The target is a DUF5133 domain-containing protein.

Target sequence: MLMPDPGFVRSLLSRYAELQMRCSERPDLKLRWQLDDVTYTLCVATGTRDIREALAVADRVLERSAQGTAAGDRSGGPAADAATP

Starting minibinder sequence: SEEERRRREIEAQLEFLRNAKELLKRYLKKLRELLKMAKEQEAEQAPLGEGENAMSKAEYEEFKEEFEAKREQVKAALKAAKKRIRELEAQL

Predicted starting complex, target first:
Amino acid sequence: MLMPDPGFVRSLLSRYAELQMRCSERPDLKLRWQLDDVTYTLCVATGTRDIREALAVADRVLERSAQGTAAGDRSGGPAADAATP
Amino acid sequence: SEEERRRREIEAQLEFLRNAKELLKRYLKKLRELLKMAKEQEAEQAPLGEGENAMSKAEYEEFKEEFEAKREQVKAALKAAKKRIRELEAQL
Repeated sequence: MLMPDPGFVRSLLSRYAELQMRCSERPDLKLRWQLDDVTYTLCVATGTRDIREALAVADRVLERSAQGTAAGDRSGGPAADAATP
Repeated sequence: SEEERRRREIEAQLEFLRNAKELLKRYLKKLRELLKMAKEQEAEQAPLGEGENAMSKAEYEEFKEEFEAKREQVKAALKAAKKRIRELEAQL
């Protein structure tokens, strides 16, 4: 219920990383604003107070999604039956 | 029980909304700050005409319009969050 959609989180993380790199290379007001917007969006989406917490939660969401994606095509497909090594 | 589960759901929503409210307030303050910086840059760039990396006057006005639109969005979201918080608190 309170967990963000993994696809949405992935796109936000990609955008955050790109903007952070570009902004550090050459500060620009539009880039700064875009970075701030993604930063606040991540915090709201993850229910956290700052970017470090947001990134940690986002990583956990994507980690859990990677495990669930193997099994979760929404159809309740057979468990990946991870006859694990 | 059902009543305990409903109460926990409401409290979880309140925690999320209160966090969002605080973040939206901080973001609104930041947007005002950025707008002031943009106005200062526009004034300085106008006397120069332009450089290779300077925004044109039209580009700057478009940027400012997008900024004001976002500021209004954030203000509306903050108002909605405050309203929803009051509604949920009334259910406890």

All structures and binding effects here are computed rather than measured, and may be mistaken.

Is the binder's Glu66Trp mutant a weaker or stronger partner for the target?

Prediction: Much weaker, it appears. In the starting design, Glu66 on helix 2 forms a salt bridge with target Lys30 and rests against target Trp33. The mutant cannot be placed reliably on the target, perhaps because tryptophan removes the charge pairing. The starting design remains the template, the best design so far, on which each mutant is built.

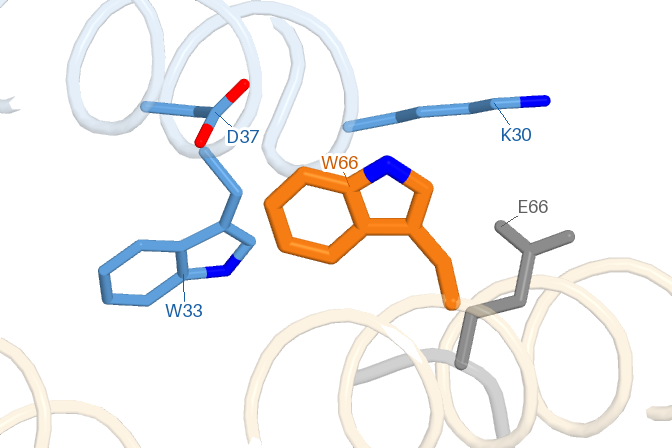
Glu66Trp, with the old side chain gray, the new one orange, and target Lys30, Trp33 and Asp37 blue. Dashes in these pictures mark polar contacts in a single prediction; the text follows the consensus of the predictions, so the two can differ.

Is Tyr27Phe likely to make the binder stickier toward the target?

Prediction: No, likely far less sticky. Tyr27, on binder helix 1, hydrogen-bonds to target Trp33 and Asp37 and lies against Tyr40. Phenylalanine lacks the hydroxyl, and no dependable complex emerges. A wholly nonpolar side chain may be a poor neighbor for the target's polar groups here.

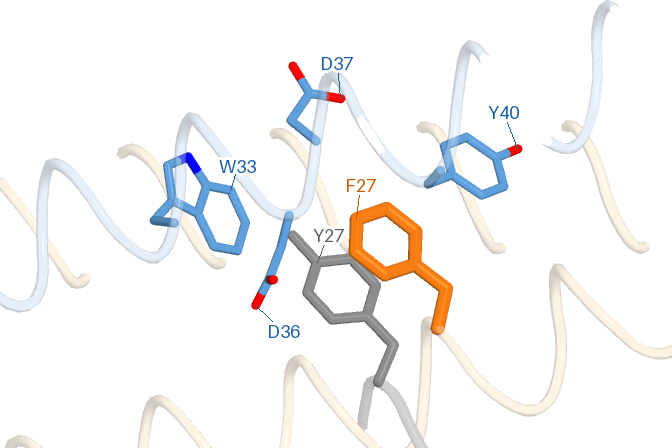
Tyr27Phe beside target Trp33, Asp36, Asp37 and Tyr40.

What consequence does Asn19Gln have for binding?

Prediction: Binding is expected to become much weaker. Asn19, on binder helix 1, hydrogen-bonds to the backbone of target Thr48. Glutamine keeps the amide but adds a carbon, and the binder's placement becomes uncertain. Backbone partners have little freedom to adjust, so side-chain length probably matters.

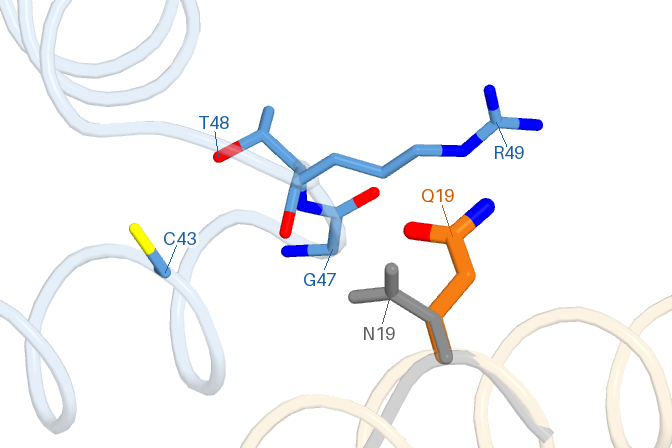
Asn19Gln laid onto the template's pose, with target Cys43, Gly47, Thr48 and Arg49.

Predict the consequence of Leu34Phe for target engagement.

Prediction: Probably stronger engagement. Leu34, on binder helix 1, touches only target Trp33. Phenylalanine keeps that contact and also reaches target Leu29, Arg32 and Asp36. A longer hydrophobic side chain seems to cover this helical surface better. This mutant becomes the template.

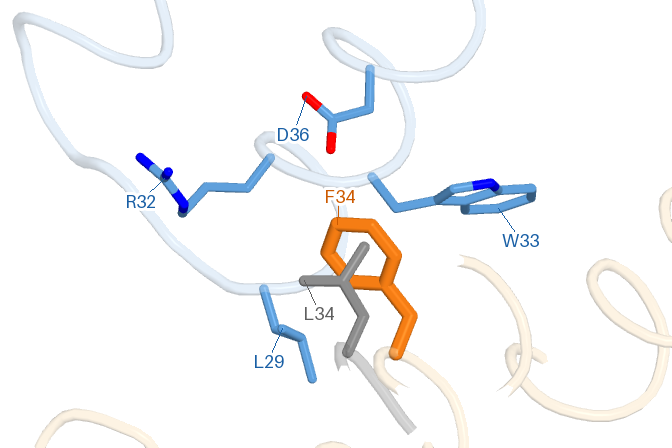
Leu34Phe among target Leu29, Arg32, Trp33 and Asp36.

Does Glu66Ser make the binder a weaker or stronger partner?

Prediction: Much weaker, it appears. Short, neutral serine cannot reproduce the glutamate's salt bridge to target Lys30 and offers little surface to target Trp33. No trustworthy bound arrangement is found. Since both a small and a bulky replacement fare badly, losing glutamate is a likelier cause than crowding.

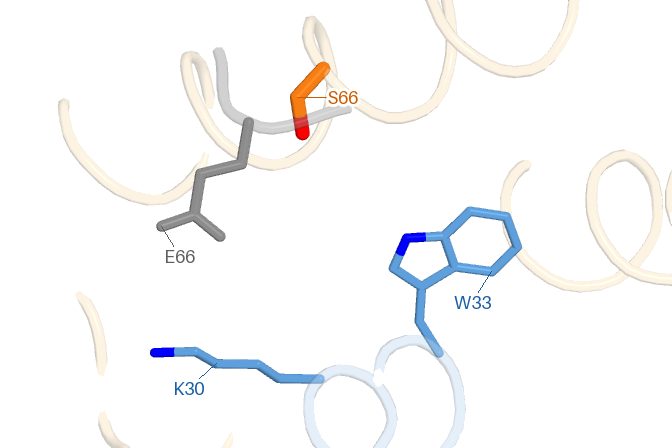
Glu66Ser near target Lys30 and Trp33.

Is Lys30Tyr likely to make the binder stickier?

Prediction: No, likely less sticky. The binder's Lys30, on helix 1, forms a salt bridge with target Asp36. Tyrosine touches and hydrogen-bonds to that aspartate but offers no opposite charge. Binder Leu23, Phe34 and Met37 also lose contact with target Tyr40, Asp36 and Leu29, respectively, suggesting that the ring disturbs the wider fit.

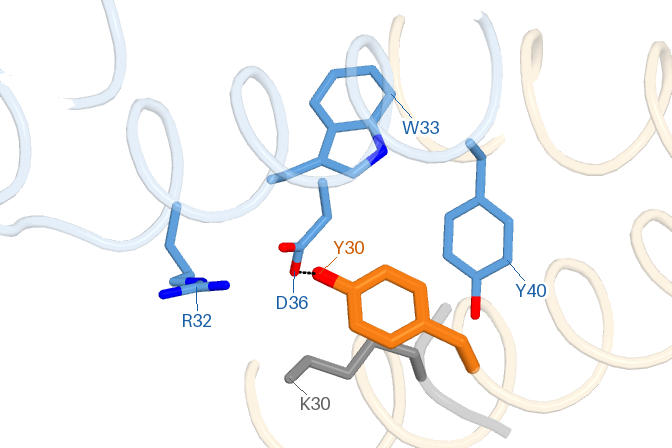
Lys30Tyr with target Arg32, Trp33, Asp36 and Tyr40.

What do Met37Val and Gln41Val together do to binding?

Prediction: Binding is expected to weaken sharply. On binder helix 1, Met37 leans on target Leu29, while Gln41 only grazes it. The double mutant has no well-defined position on the target. Valine is short and, being beta-branched, less suited to helices, so reach or helix stability may suffer. Neither substitution can be blamed alone.

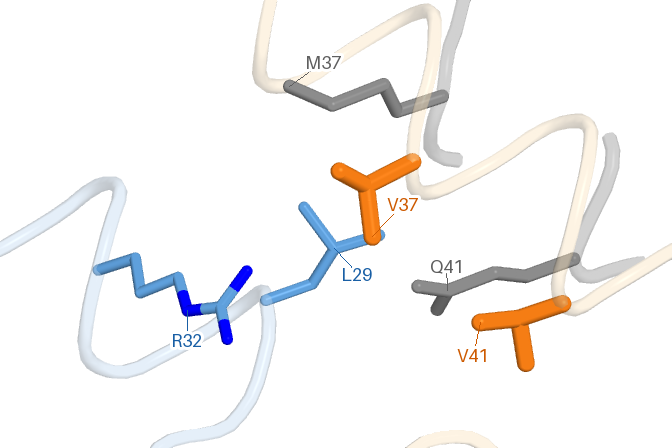
Met37Val and Gln41Val near target Leu29 and Arg32.

How would Leu24His affect target engagement?

Prediction: Probably stronger engagement. Leu24, on binder helix 1, makes no lasting target contact. Histidine hydrogen-bonds to target Tyr40 and sits against both it and Val44, so a polar partner for the tyrosine plausibly helps. Meanwhile, binder Asn19 shifts its backbone hydrogen bond from target Thr48 to Gly47, and both it and binder Leu23 gain contact with target Arg49. His24 joins Phe34 in the template.

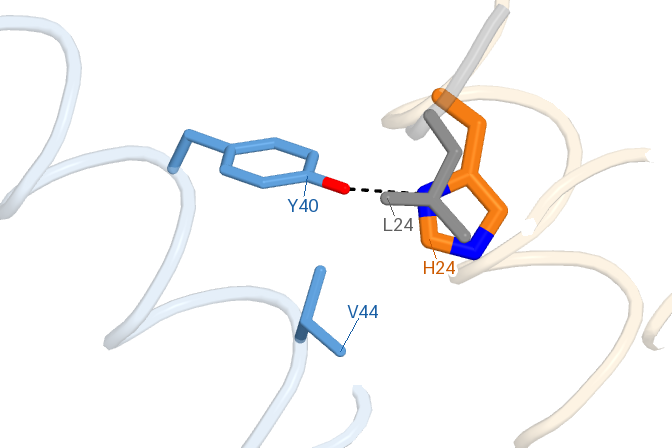
Leu24His beside target Tyr40 and Val44.

Is the Gln41Trp mutant a weaker or stronger partner?

Prediction: Weaker, it appears. In this template, binder Gln41 rests on target Leu29. Tryptophan finds no consistent contact, and binder His24 loses touch with target Val44. The large ring may not fit this edge of the interface.

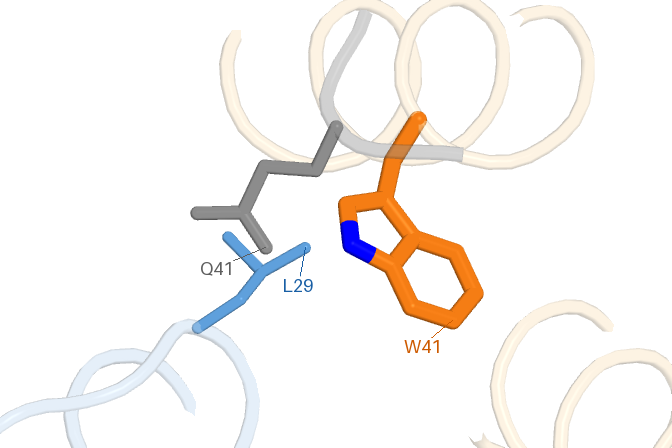
Gln41Trp with target Leu29.

Is Lys70His likely to give a stickier binder?

Prediction: No, likely a less sticky one. Lys70, on binder helix 2, lies along target Trp33 and forms a salt bridge with Asp37. Histidine touches both, but the bridge becomes a hydrogen bond, and binder Gln41 parts from target Leu29. Mostly neutral histidine probably complements the aspartate less well.

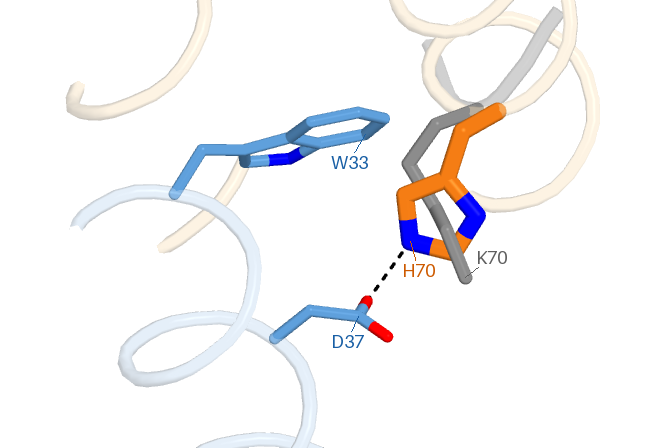
Lys70His beside target Trp33 and Asp37.

What consequence does Arg18Glu have for binding?

Prediction: Essentially none; modelled binding is unchanged. At this position on binder helix 1, arginine and glutamate alike only brush target Arg49. Reversing the charge looks attractive, but the side chains may meet too loosely for it to count. Binder His24 loses its contact with target Val44, and the template is kept.

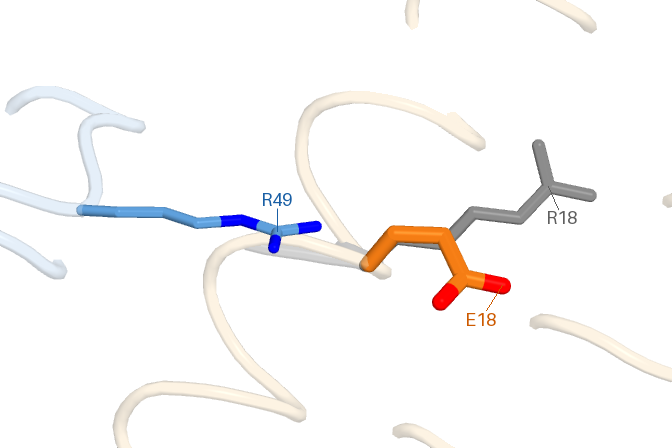
Arg18Glu near target Arg49.

Predict the joint consequence of His24Ser and Phe34Met for target engagement.

Prediction: Probably no change in engagement. Binder Ser24 retains the hydrogen bond to target Tyr40 without histidine's packing against Tyr40 and Val44. Binder Met34 holds target Arg32 and Trp33 but gives up Leu29 and Asp36. The retained contacts may be the important ones, although the substitutions could also offset each other. The template stands.

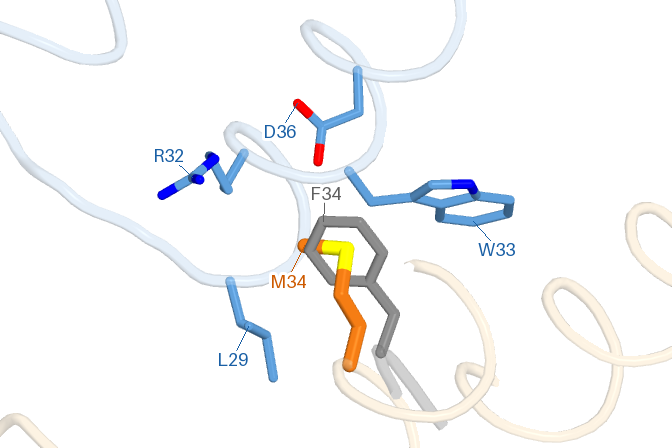
Phe34Met among target Leu29, Arg32, Trp33 and Asp36.

Is the mutant carrying Leu23Asn and Tyr27Glu a weaker or stronger partner?

Prediction: Stronger, it appears. Leu23, on binder helix 1, contacts target Tyr40, Cys43, Val44 and Arg49. Asparagine keeps Tyr40 and Val44 and adds a hydrogen bond to the target's Thr48 backbone. Binder Glu27 still meets target Tyr40, but loses tyrosine's hydrogen bonds and brings negative charge near target Asp36 and Asp37. Binder Glu66 also leaves target Trp33.

The new backbone bond may outweigh these apparent costs, but the contacts do not fully explain the gain, and neither substitution is tested alone. Both enter the template.

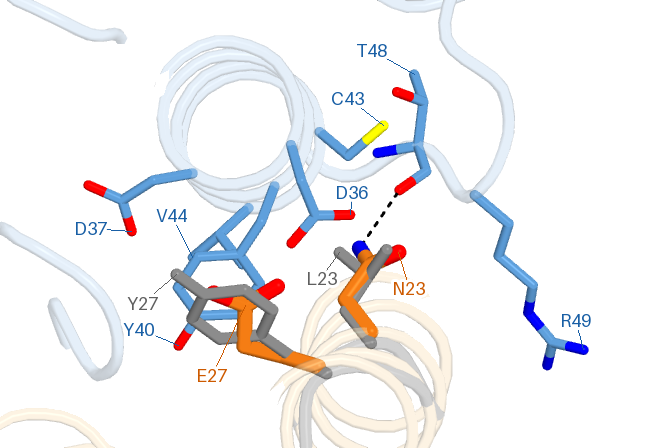
Leu23Asn and Tyr27Glu, the old binder laid onto the new pose, with target Asp36, Asp37, Tyr40, Val44 and Thr48.

Are Asn19Leu and Val74Phe together likely to make the binder stickier?

Prediction: No, likely far less sticky. Binder Asn19 hydrogen-bonds to target Arg49 and the Gly47 backbone, whereas leucine merely touches Gly47. Binder Glu22 also loses contact with target Arg49. On binder helix 2, Phe74 meets target Tyr40 as valine does. The lost hydrogen bonds are a plausible cause, though the bulkier ring could contribute.

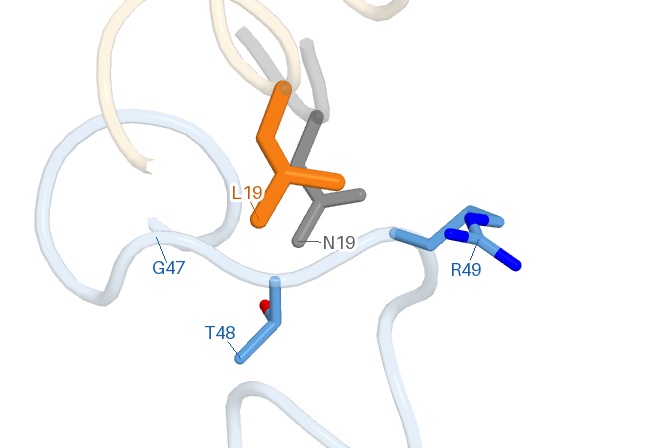
Asn19Leu beside target Gly47, Thr48 and Arg49.

What consequence do Asn19Asp and Lys30Arg have for binding?

Prediction: Binding is expected to become weaker. Binder Asp19 gains a salt bridge to target Arg49 but loses the bond to the Gly47 backbone. Binder Arg30 touches target Asp36 without lysine's salt bridge. Elsewhere, binder Leu48 reaches target Leu29 and binder Glu27 is no longer near target Asp36, but binder Phe34 loses target Arg32 and Trp33. The losses seem to dominate, with each substitution's share unresolved.

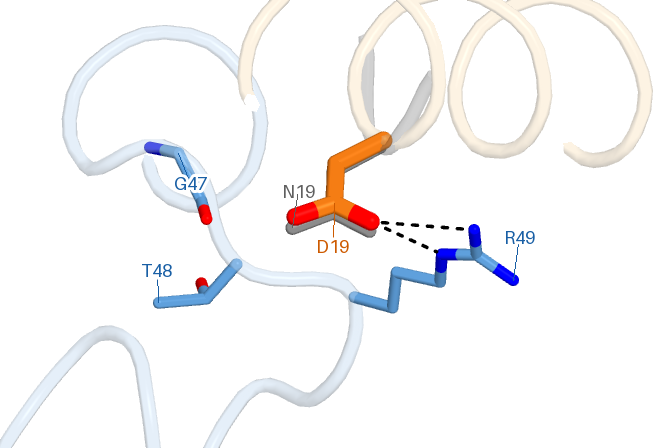
Asn19Asp with target Gly47, Thr48 and Arg49.

How would Asn53Arg affect target engagement?

Prediction: Probably no change. Position 53 lies in a binder loop, where neither side chain keeps contact with the target, so the added charge presumably has no partner. The template stays the same.

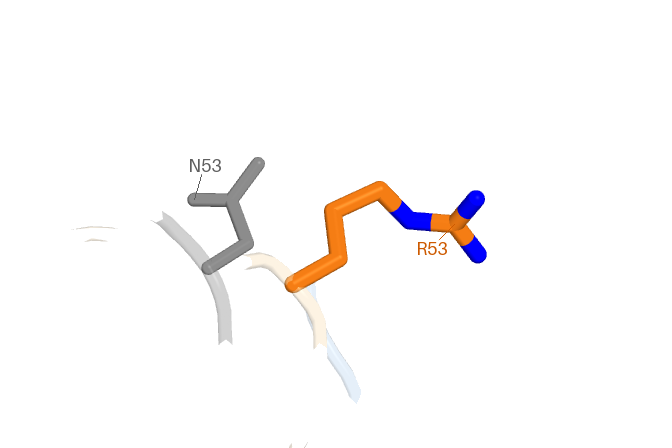
Asn53Arg, the old binder laid onto the new pose, with no target residue close enough to draw.

Is the Asn23Gln mutant a weaker or stronger partner?

Prediction: Apparently neither. Glutamine moves the backbone hydrogen bond from target Thr48 to Arg49, keeps Tyr40, and trades Val44 for Cys43 and Arg49. Binder Arg26 loses its bond to the target's Arg49 backbone, and binder Lys30 its salt bridge to target Asp36. Gains and losses may cancel, and the substitution is not carried forward.

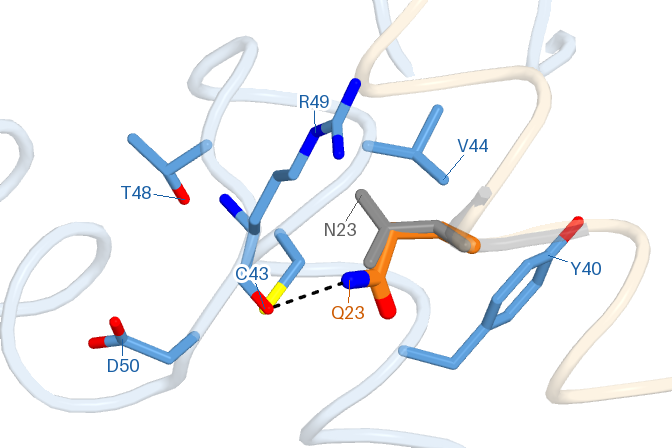
Asn23Gln among target Tyr40, Cys43, Val44, Thr48 and Arg49.

The best design overall carries Leu23Asn, Leu24His, Tyr27Glu and Leu34Phe. It is predicted to bind far better than the start, with a confidently modelled interface.

Final sequence: SEEERRRREIEAQLEFLRNAKENHKRELKKLREFLKMAKEQEAEQAPLGEGENAMSKAEYEEFKEEFEAKREQVKAALKAAKKRIRELEAQL

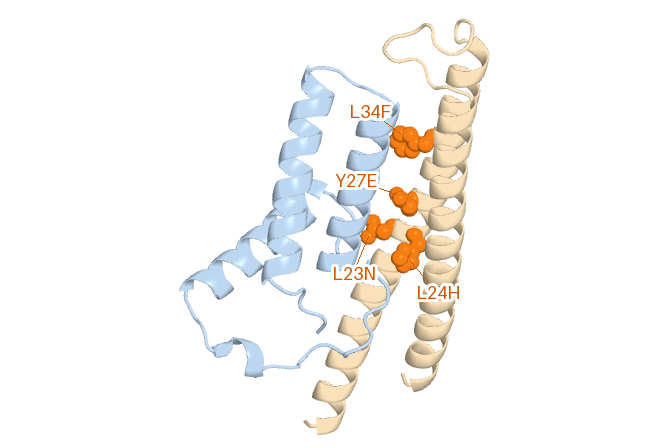
The final complex, with the target pale blue, the binder pale orange, and side chains that differ from the start as orange spheres.

Against this target, the predictions favor hydrophobic cover over its Leu29 and Trp33, supplied by binder Leu31, Phe34, Met37, Phe63 and Phe67, with phenylalanine preferred to leucine at 34. Around target Tyr40 and the Gly47 to Arg49 loop, they favor hydrogen-bonding binder residues: asparagine specifically at 19, histidine at 24, and either amide at 23 in the company of Glu27. Binder Phe16 and Val74 add nonpolar contacts there.

They also favor lysines at binder positions 30 and 70, facing target Asp36 and Asp37, and keeping binder Glu66, although its salt bridge is absent from the final model. They argue against removing those charges, replacing Asn19, placing phenylalanine at 27 or tryptophan at 41, and shortening both 37 and 41 to valine.